# Designing a nanobody against 5-formyltetrahydrofolate cyclo-ligase

The target is 5-formyltetrahydrofolate cyclo-ligase from Betaproteobacteria.

Target sequence: MSGDVPDKVSLRRQLRRARAALTPTRRRQAVAAFTRNVLRSGLLLRYRRIGFYASMPNELDLWPLIRTAQARGRQCFLPVVPKGCGKRMRFREWRPGGRFQANRYGIAEVVARKAYAARTMDLLFVPLLGFDVAGNRLGMGGGYYDATLAFLRMRRAWRKPVLIGAAYECQRLPAVPVESWDYPLDWVLTDSAIYRCRPNRRVMS

Starting nanobody, numbered sequentially along its chain: EVQLVESGGGLVQAGGSLRLSCVASGIIDIDESMAWYRQPPGNERDWVATIIVGSPLYADSVKGRFTVSRDNAKNTLYLQMNSLEPEDTATYYCWDNSNQIWGQGTLVTVSS

Modelled complex:
């Protein structure tokens, strides 16, 4: 566009401010509208093993969607951050009555013996600060999802999971700065729209 | 409309204790998370403790000293703060996830 492209640090700050400006009423309306859009898309019922993330207060709230997925008989999984210096996360199933513990970032993790690789998920919700309609995402900067999803670049796009970004509409950018190693989302769903970003990608059953 | 009102803050000597309360004026979902955050002077808001589906969770800096609990009959979230240190000085905020709302905060000052 112009020769003056904002850096990712500046964009992240801008997007955090945009989310922070939403009122409680607007947030509740957006969560309800987003949840309806996910149901309308058919994605929740099409897939059995679904990875979510534990929403923080500034993120679009996924907890109502997780409860809906459980009520619809889906297996619902949440990420576990590796203990060492690695960034490849695994996923633990959350069942009714399941307990949580906090990781070092204050994020809830399921207490369970078995943990699963991301490639075993059919559908995966990916957190983001910003997105564009091509499915490029601007993450929080920690690199956990980039490392966790790196296998998709190596194995071509025929493998699960189907990647969904969940966001408020205000997190949409005209274009996200991308690197050659970035892997785009298949969908982005907001309170306002369903964006099918990669209609040609298939998931082999 | 749901509002959260924190109380119980004040000035306390290091090593002392305080109990904070967060009273909700409307319906809260007992199956949703509620949390305490704090904002030290001139700093960003930091996570302190959460109750989620009956699980109490704590930041490392307060583990063993603070206890979060809720009384669903009274629509109240509590934070029992023991062995207070000057580094605990902050405005403490309550968060209710189901209503997506913050309280107005209560100031805790811990003097040496």
């Amino acid at each position: 566009m112009s020769g003056d492209v904002p850096d990712k640090v500046s964009l992240r700050r801008q997007l955090r401010r945009a989310r922070a400006a939403l009122t409680p009423t607007r947030r509740r309306q957006a969560v309800a509208a987003f949840t309806r859009n996910v149901l309308r898309s058919g994605l929740l019922l099409r897939y059995r093993r679904i990875g979510f993330y534990a929403s923080m207060p500034n993120e679009l709230d996924l907890w109502p969607l997780i409860r809906t997925a459980q009520a619809r008989g889906r297996q619902c999984f949440l990420p576990v951050v590796p203990k060492g210096c690695g960034k490849r996360m695994r996923f633990r199933e959350w069942r009714p009555g399941g307990r949580f513990q906090a990781n070092r970032y204050g994020i809830a993790e399921v207490v369970a013996r078995k943990a699963y690789a991301a490639r075993t998920m059919d559908l995966l919700f990916v957190p983001l600060l910003g997105f564009d309609v091509a499915g490029n995402r601007l993450g929080m900067g920690g690199g956990y999802y980039d490392a966790t999803l790196a296998f998709l670049r190596m194995r071509r796009a025929w493998r699960k999971p189907v990647l969904i970004g969940a966001a408020y509409e205000c997190q949409r950018l005209p274009a996200v700065p991308v690197e050659s190693w970035d892997y785009p989302l298949d969908w982005v769903l907001t309170d306002s729209a369903i964006y099918r970003c990669r209609p040609n990608r298939r998931v082999m059953s | 409309e749901v509002q959260l009102v924190e109380s119980g803050g004040g000035l306390v000597q290091a090593g002392g204790s305080l109990r904070l309360s967060c009273v909700a004026s409307g319906i809260i979902d007992i199956d949703e998370s509620m949390a305490w955050y704090r904002q030290p002077p001139g700093n960003e808001r930091d996570w302190v403790a959460t109750i989620i589906v009956g699980s109490p969770l704590y930041a490392d800096s307060v583990k063993g000293r603070f206890t979060v609990s809720r009384d669903n009959a009274k629509n109240t979230l509590y934070l029992q703060m023991n062995s207070l240190e000057p580094e605990d000085t902050a405005t403490y905020y309550c968060w209710d996830n189901s209503n997506q709302i913050w309280g107005q905060g209560t100031l805790v000052t811990v003097s040496s």

All structures and binding effects here are computed, not measured.

## 1. Positions 52, 53, 58 and 95

What happens when the starting nanobody, our initial incumbent, mutates isoleucine 52 to threonine, valine 53 to phenylalanine, tyrosine 58 to tryptophan and tryptophan 95 to glutamine? The candidate is predicted to bind far worse. Originally, Ile52 and Val53 in CDR2 rest against target Phe100, while Trp95 in CDR3 covers target Pro57. Polar replacements at 52 and 95 may weaken this hydrophobic packing, but the candidate has no reliable placement to inspect.

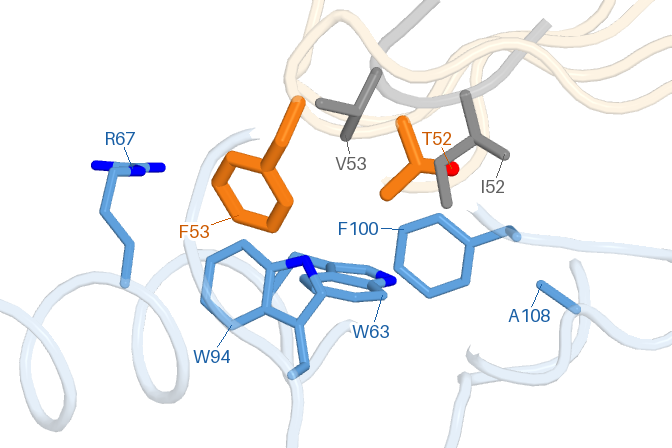
Valine 53 to phenylalanine and isoleucine 52 to threonine near target Trp63 and Phe100, with old side chains gray, new ones orange and target residues blue. Here and below, any dashes link polar atoms that lie close in one sampled model; only those that persist from model to model count as bonds in the text.

## 2. Positions 55, 57, 98 and 99

How about serine 55 to proline, leucine 57 to phenylalanine, serine 98 to glycine and asparagine 99 to serine? Together they are predicted to diminish binding sharply, leaving the complex uncertain. The incumbent's Ser55 hydrogen-bonds to the backbone of target Phe100, and Leu57 lies along target Phe100, Gln101, Ala102 and Ala108. Proline cannot donate a hydrogen bond, which is one possible cause.

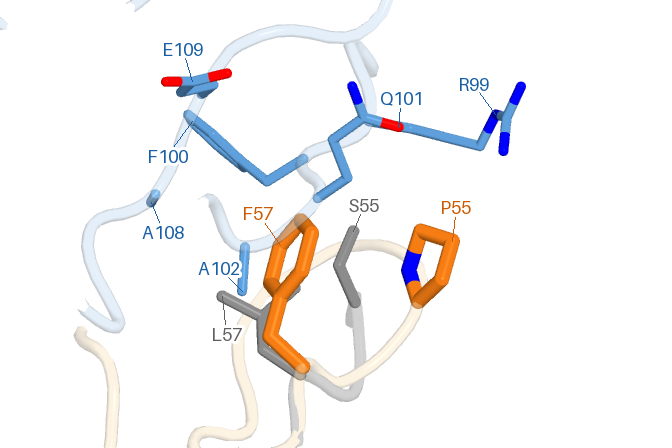
Leucine 57 to phenylalanine and serine 55 to proline, overlaid on the incumbent's pose near target Phe100 and Ala108.

## 3. Position 100

Does changing glutamine 100 to asparagine matter? This candidate is predicted to bind worse. Gln100 in CDR3 leans on Arg27 and Arg28 in a target helix. Asparagine keeps the amide but is one carbon shorter, so it may lack the reach, although no trustworthy structure confirms that.

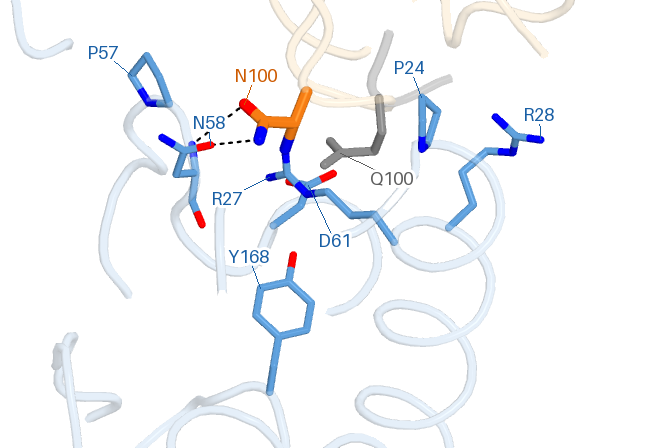
Glutamine 100 to asparagine near target Arg27, Arg28 and Asp61.

## 4. Positions 32, 53, 57 and 99

What follows from glutamate 32 to lysine, valine 53 to leucine, leucine 57 to lysine and asparagine 99 to tyrosine? Binding is predicted to be far worse, with no clear docking arrangement. Glu32 in CDR1 forms a salt bridge with target Arg67, which lysine would repel, and Lys57 would bring charge onto a largely nonpolar patch. Either could contribute.

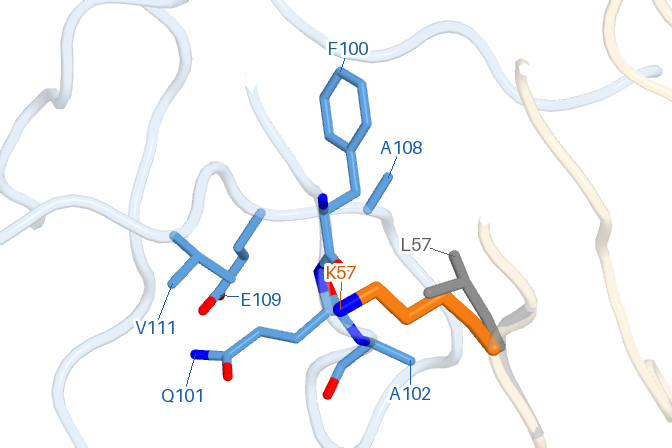
Leucine 57 to lysine, overlaid on the incumbent's pose near target Phe100, Ala102 and Ala108.

## 5. Positions 52 and 97

How does the nanobody take isoleucine 52 to aspartate with asparagine 97 to aspartate? The pair is predicted to diminish binding greatly. Ile52 touches the rings of target Trp63 and Phe100, while Asn97 in CDR3 hydrogen-bonds to target Asp61. The new geometry is uncertain, but acids seem ill suited both to aromatic packing and to facing another acid.

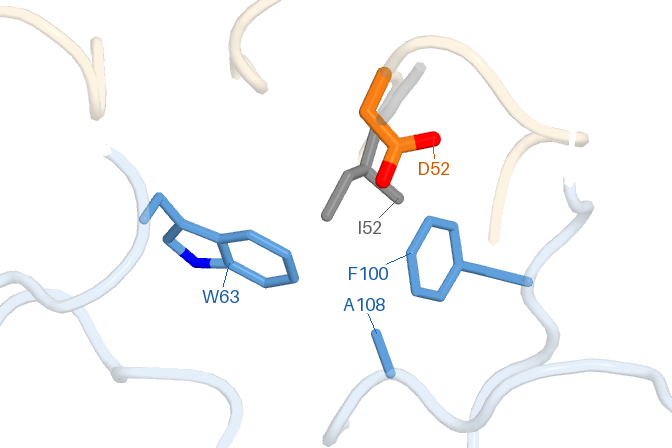
Isoleucine 52 to aspartate, overlaid on the incumbent's pose near target Trp63 and Phe100.

## 6. Positions 29, 32, 52 and 53

What comes of aspartate 29 to leucine, glutamate 32 to tyrosine, isoleucine 52 to phenylalanine and valine 53 to proline? The candidate is predicted to bind much worse. Asp29 has no lasting contact to lose, but a bulky ring at 52 and a rigid proline at 53 might distort CDR2 beside target Phe100. Without a dependable complex, the cause stays open.

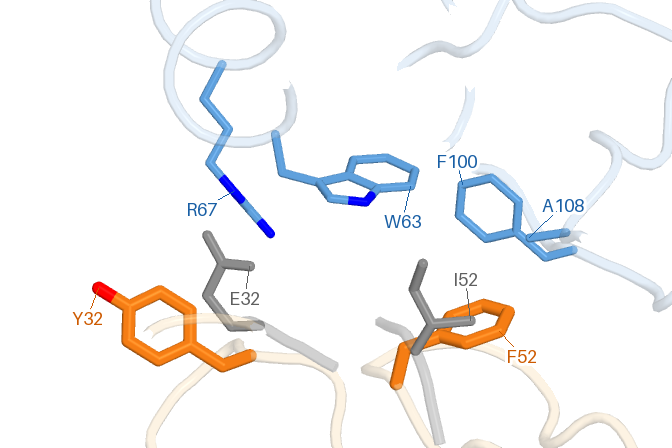
Isoleucine 52 to phenylalanine and glutamate 32 to tyrosine, overlaid on the incumbent's pose near target Trp63, Arg67 and Phe100.

## 7. Positions 32 and 98

What if glutamate 32 to phenylalanine accompanies serine 98 to glycine? This combination is predicted to diminish binding severely, and its placement is unresolved. It removes the charge that pairs with target Arg67, while glycine may loosen CDR3. Ser98 only grazes target Arg28, so its contacts explain little.

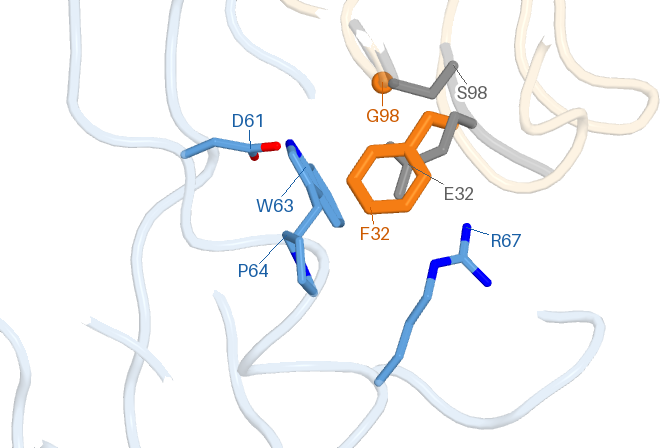
Glutamate 32 to phenylalanine and serine 98 to glycine, overlaid on the incumbent's pose, with target Trp63 and Arg67.

## 8. Positions 52, 53, 55 and 97

How do isoleucine 52 to proline, valine 53 to tyrosine, serine 55 to glycine and asparagine 97 to arginine fare? They are predicted to diminish binding. Arg97 forms a salt bridge with target Asp61, touches target Trp63 and hydrogen-bonds to the backbone of target Ser55. However, all the mutated CDR2 positions lose their hold on target Phe100, and the nanobody's Asp31 loses its backbone hydrogen bond to target Arg67. Those losses apparently outweigh the gains.

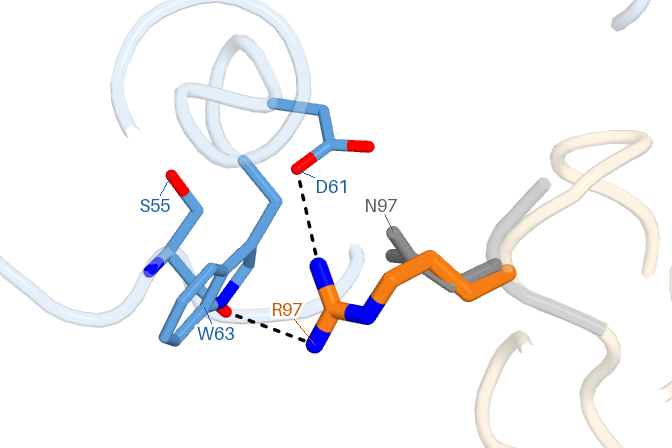
Asparagine 97 to arginine near target Ser55, Asp61 and Trp63.

## 9. Position 32

What does glutamate 32 to phenylalanine do alone? It is predicted to boost binding, and this candidate becomes the incumbent. Glu32 pairs with target Arg67 but also sits near the like charge of target Asp61. Phenylalanine removes that likely repulsion and settles against target Trp63 and Arg67. The nanobody's Asp29 takes up a salt bridge to that arginine, while Asp31 loses its bond. Candidate 7 differs only by Gly98, which implicates the glycine in that setting.

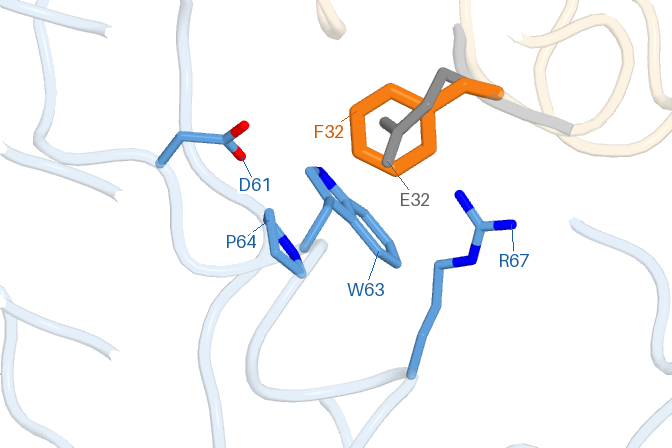
Glutamate 32 to phenylalanine near target Asp61, Trp63 and Arg67.

## 10. Positions 28 and 33

What is the effect of isoleucine 28 to threonine with serine 33 to tyrosine? The candidate is predicted to bind better, and both CDR1 mutations carry forward. Position 28 makes no persistent contact before or after. Tyr33 reaches target Trp63, which serine does not, so added aromatic packing is a plausible explanation, though neither mutation is tested alone.

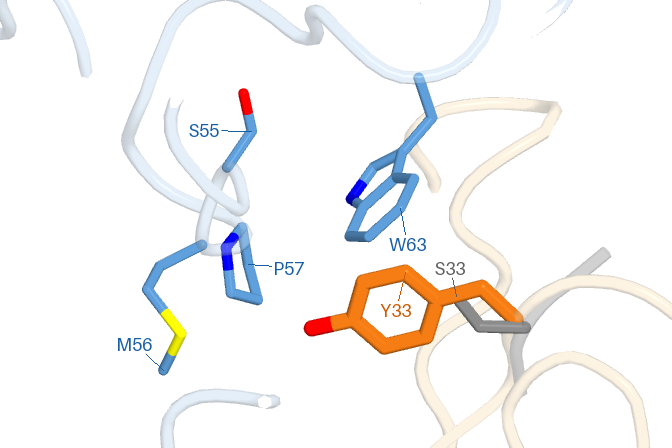
Serine 33 to tyrosine near target Pro57 and Trp63.

## 11. Positions 32, 55, 57 and 101

Where do phenylalanine 32 to leucine, serine 55 to glycine, leucine 57 to arginine and isoleucine 101 to threonine lead? The candidate is predicted to bind far worse and finds no convincing position. In the incumbent, Phe32 now touches target Trp94 too, and Ile101 meets target Pro24. Shrinking both, removing the hydroxyl of the nanobody's Ser55 and putting a charge at 57 could weaken several anchors at once.

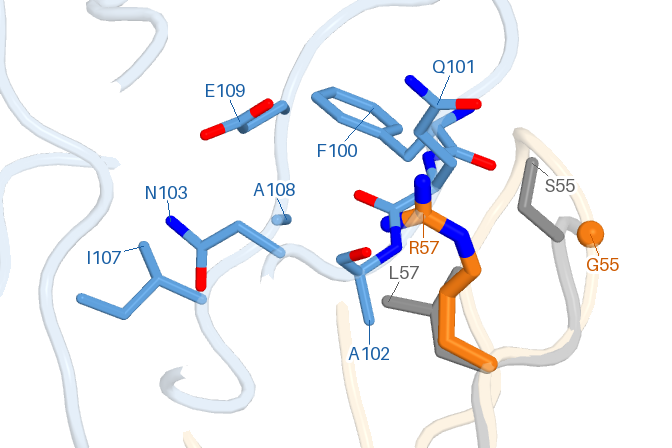
Leucine 57 to arginine and serine 55 to glycine, overlaid on the incumbent's pose near target Phe100 and Ala108.

## 12. Positions 33 and 100

What about tyrosine 33 to isoleucine with glutamine 100 to glutamate? A large drop in binding is predicted, with no reliable structure. Isoleucine removes a ring from beside target Trp63. The incumbent's Gln100 hydrogen-bonds to target Asp61, so glutamate might be repelled there despite the target's nearby arginines.

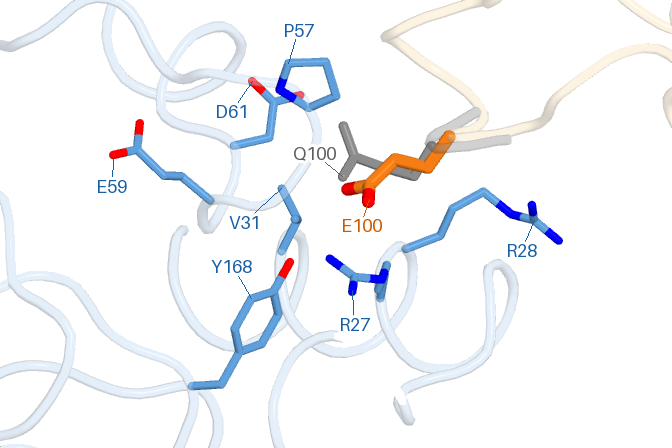
Glutamine 100 to glutamate near target Arg27, Arg28 and Asp61.

## 13. Positions 33, 53, 55 and 97

How does a candidate do with tyrosine 33 to valine, valine 53 to glycine, serine 55 to histidine and asparagine 97 to aspartate? It is predicted to bind worse. Val33 still touches target Trp63, and His55 preserves the hydrogen bond to the backbone of target Phe100. The likelier costs lie elsewhere: Gly53 gives up contact with target Trp94 and Phe100, Leu57 leaves target Ala102, and Asp97 trades a hydrogen bond for repulsion from target Asp61.

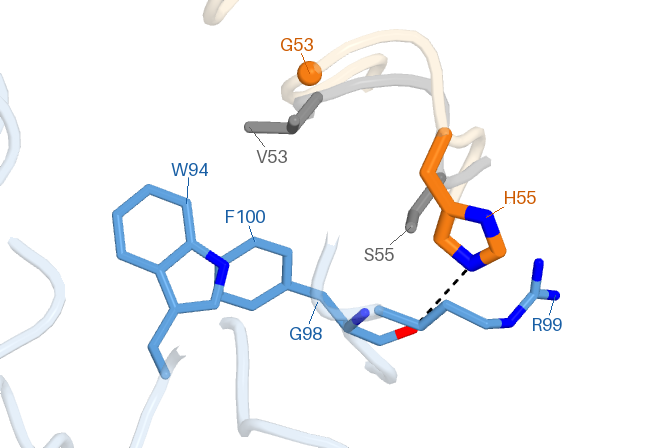
Serine 55 to histidine and valine 53 to glycine near target Trp94 and Phe100.

## 14. Position 30

Does isoleucine 30 to aspartate make a difference? Predicted binding is essentially unchanged, so the incumbent stays. Ile30 has no stable contact, whereas Asp30 forms a salt bridge with target Arg67. The nanobody's Asp29 already pairs with that arginine, which may be why another acid adds little.

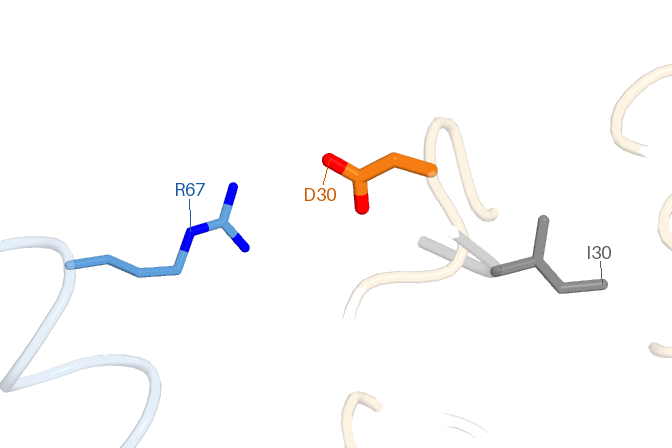
Isoleucine 30 to aspartate beside target Arg67, with the incumbent overlaid on the candidate's pose.

## 15. Positions 29, 30, 53 and 98

What results from aspartate 29 to leucine, isoleucine 30 to aspartate, valine 53 to alanine and serine 98 to glycine? The set is predicted to boost binding, giving a new incumbent. Neither Leu29 nor Asp30 holds a contact, so the salt bridge to target Arg67 disappears. Ala53 keeps target Phe100 but releases target Trp94. Gly98 makes no steady contact, while Gln100 gains a backbone hydrogen bond to target Arg27, perhaps because CDR3 can readjust. The contacts explain the gain only partly, and the contrast with candidate 7 suggests that glycine's effect depends on context.

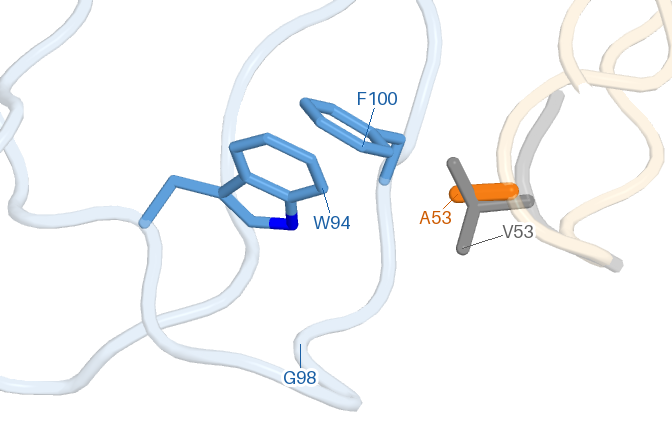
Valine 53 to alanine near target Trp94 and Phe100.

## 16. Position 100

What happens with glutamine 100 to valine? The mutation is predicted to diminish binding. Valine still touches target Arg27 and Arg28, but the backbone hydrogen bond is gone, and the nanobody's Ile101 and Trp102 lose target Pro24 and Pro57, respectively. As with asparagine, a shorter side chain seems to support this stretch less well.

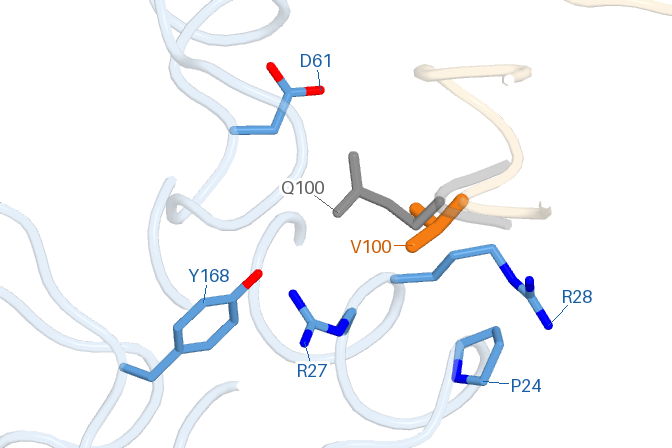
Glutamine 100 to valine near target Pro24, Arg27 and Arg28.

## What this target wants

Candidate 15 is the best overall, predicted to bind far better than the start and with a confidently modelled interface. It carries the new residues Thr28, Leu29, Asp30, Phe32, Tyr33, Ala53 and Gly98.

Final sequence: EVQLVESGGGLVQAGGSLRLSCVASGITLDDFYMAWYRQPPGNERDWVATIIAGSPLYADSVKGRFTVSRDNAKNTLYLQMNSLEPEDTATYYCWDNGNQIWGQGTLVTVSS

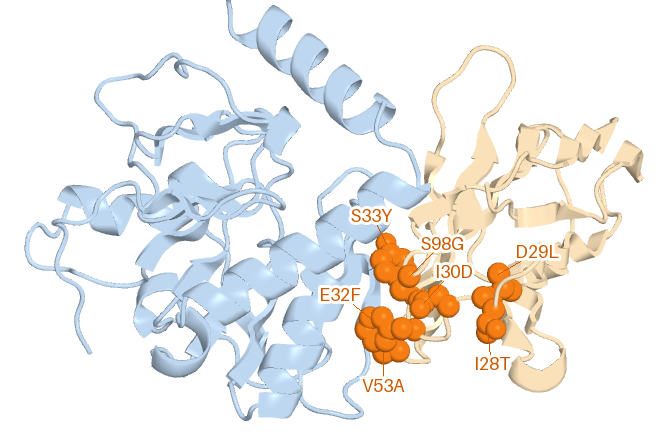
The final complex, with the target pale blue, the nanobody pale orange and side chains that differ from the start as orange spheres.

The predictions favor aromatic residues at nanobody positions 32 and 33 against target Trp63, with the clearest evidence for Phe32. Around target Phe100, they favor hydrophobic Ile52 and Leu57, a small nonpolar side chain at 53 and a hydrogen-bond donor at 55.

In CDR3, they favor neutral Asn97 facing target Asp61, and long, polar Gln100 beside target Arg27 and Arg28. The nanobody's Tyr37, Trp95 and Trp102 cover target Pro57, its Trp47 meets target Ala102 and Gly106, and its Ile101 touches target Pro24.

The predictions argue against shortening Gln100 and, mostly from combined mutations, against acids near target Asp61 or charges at nanobody positions 52 and 57. Salt bridges to target Arg67 appear dispensable, so preserving the packing looks more useful than adding charge pairs.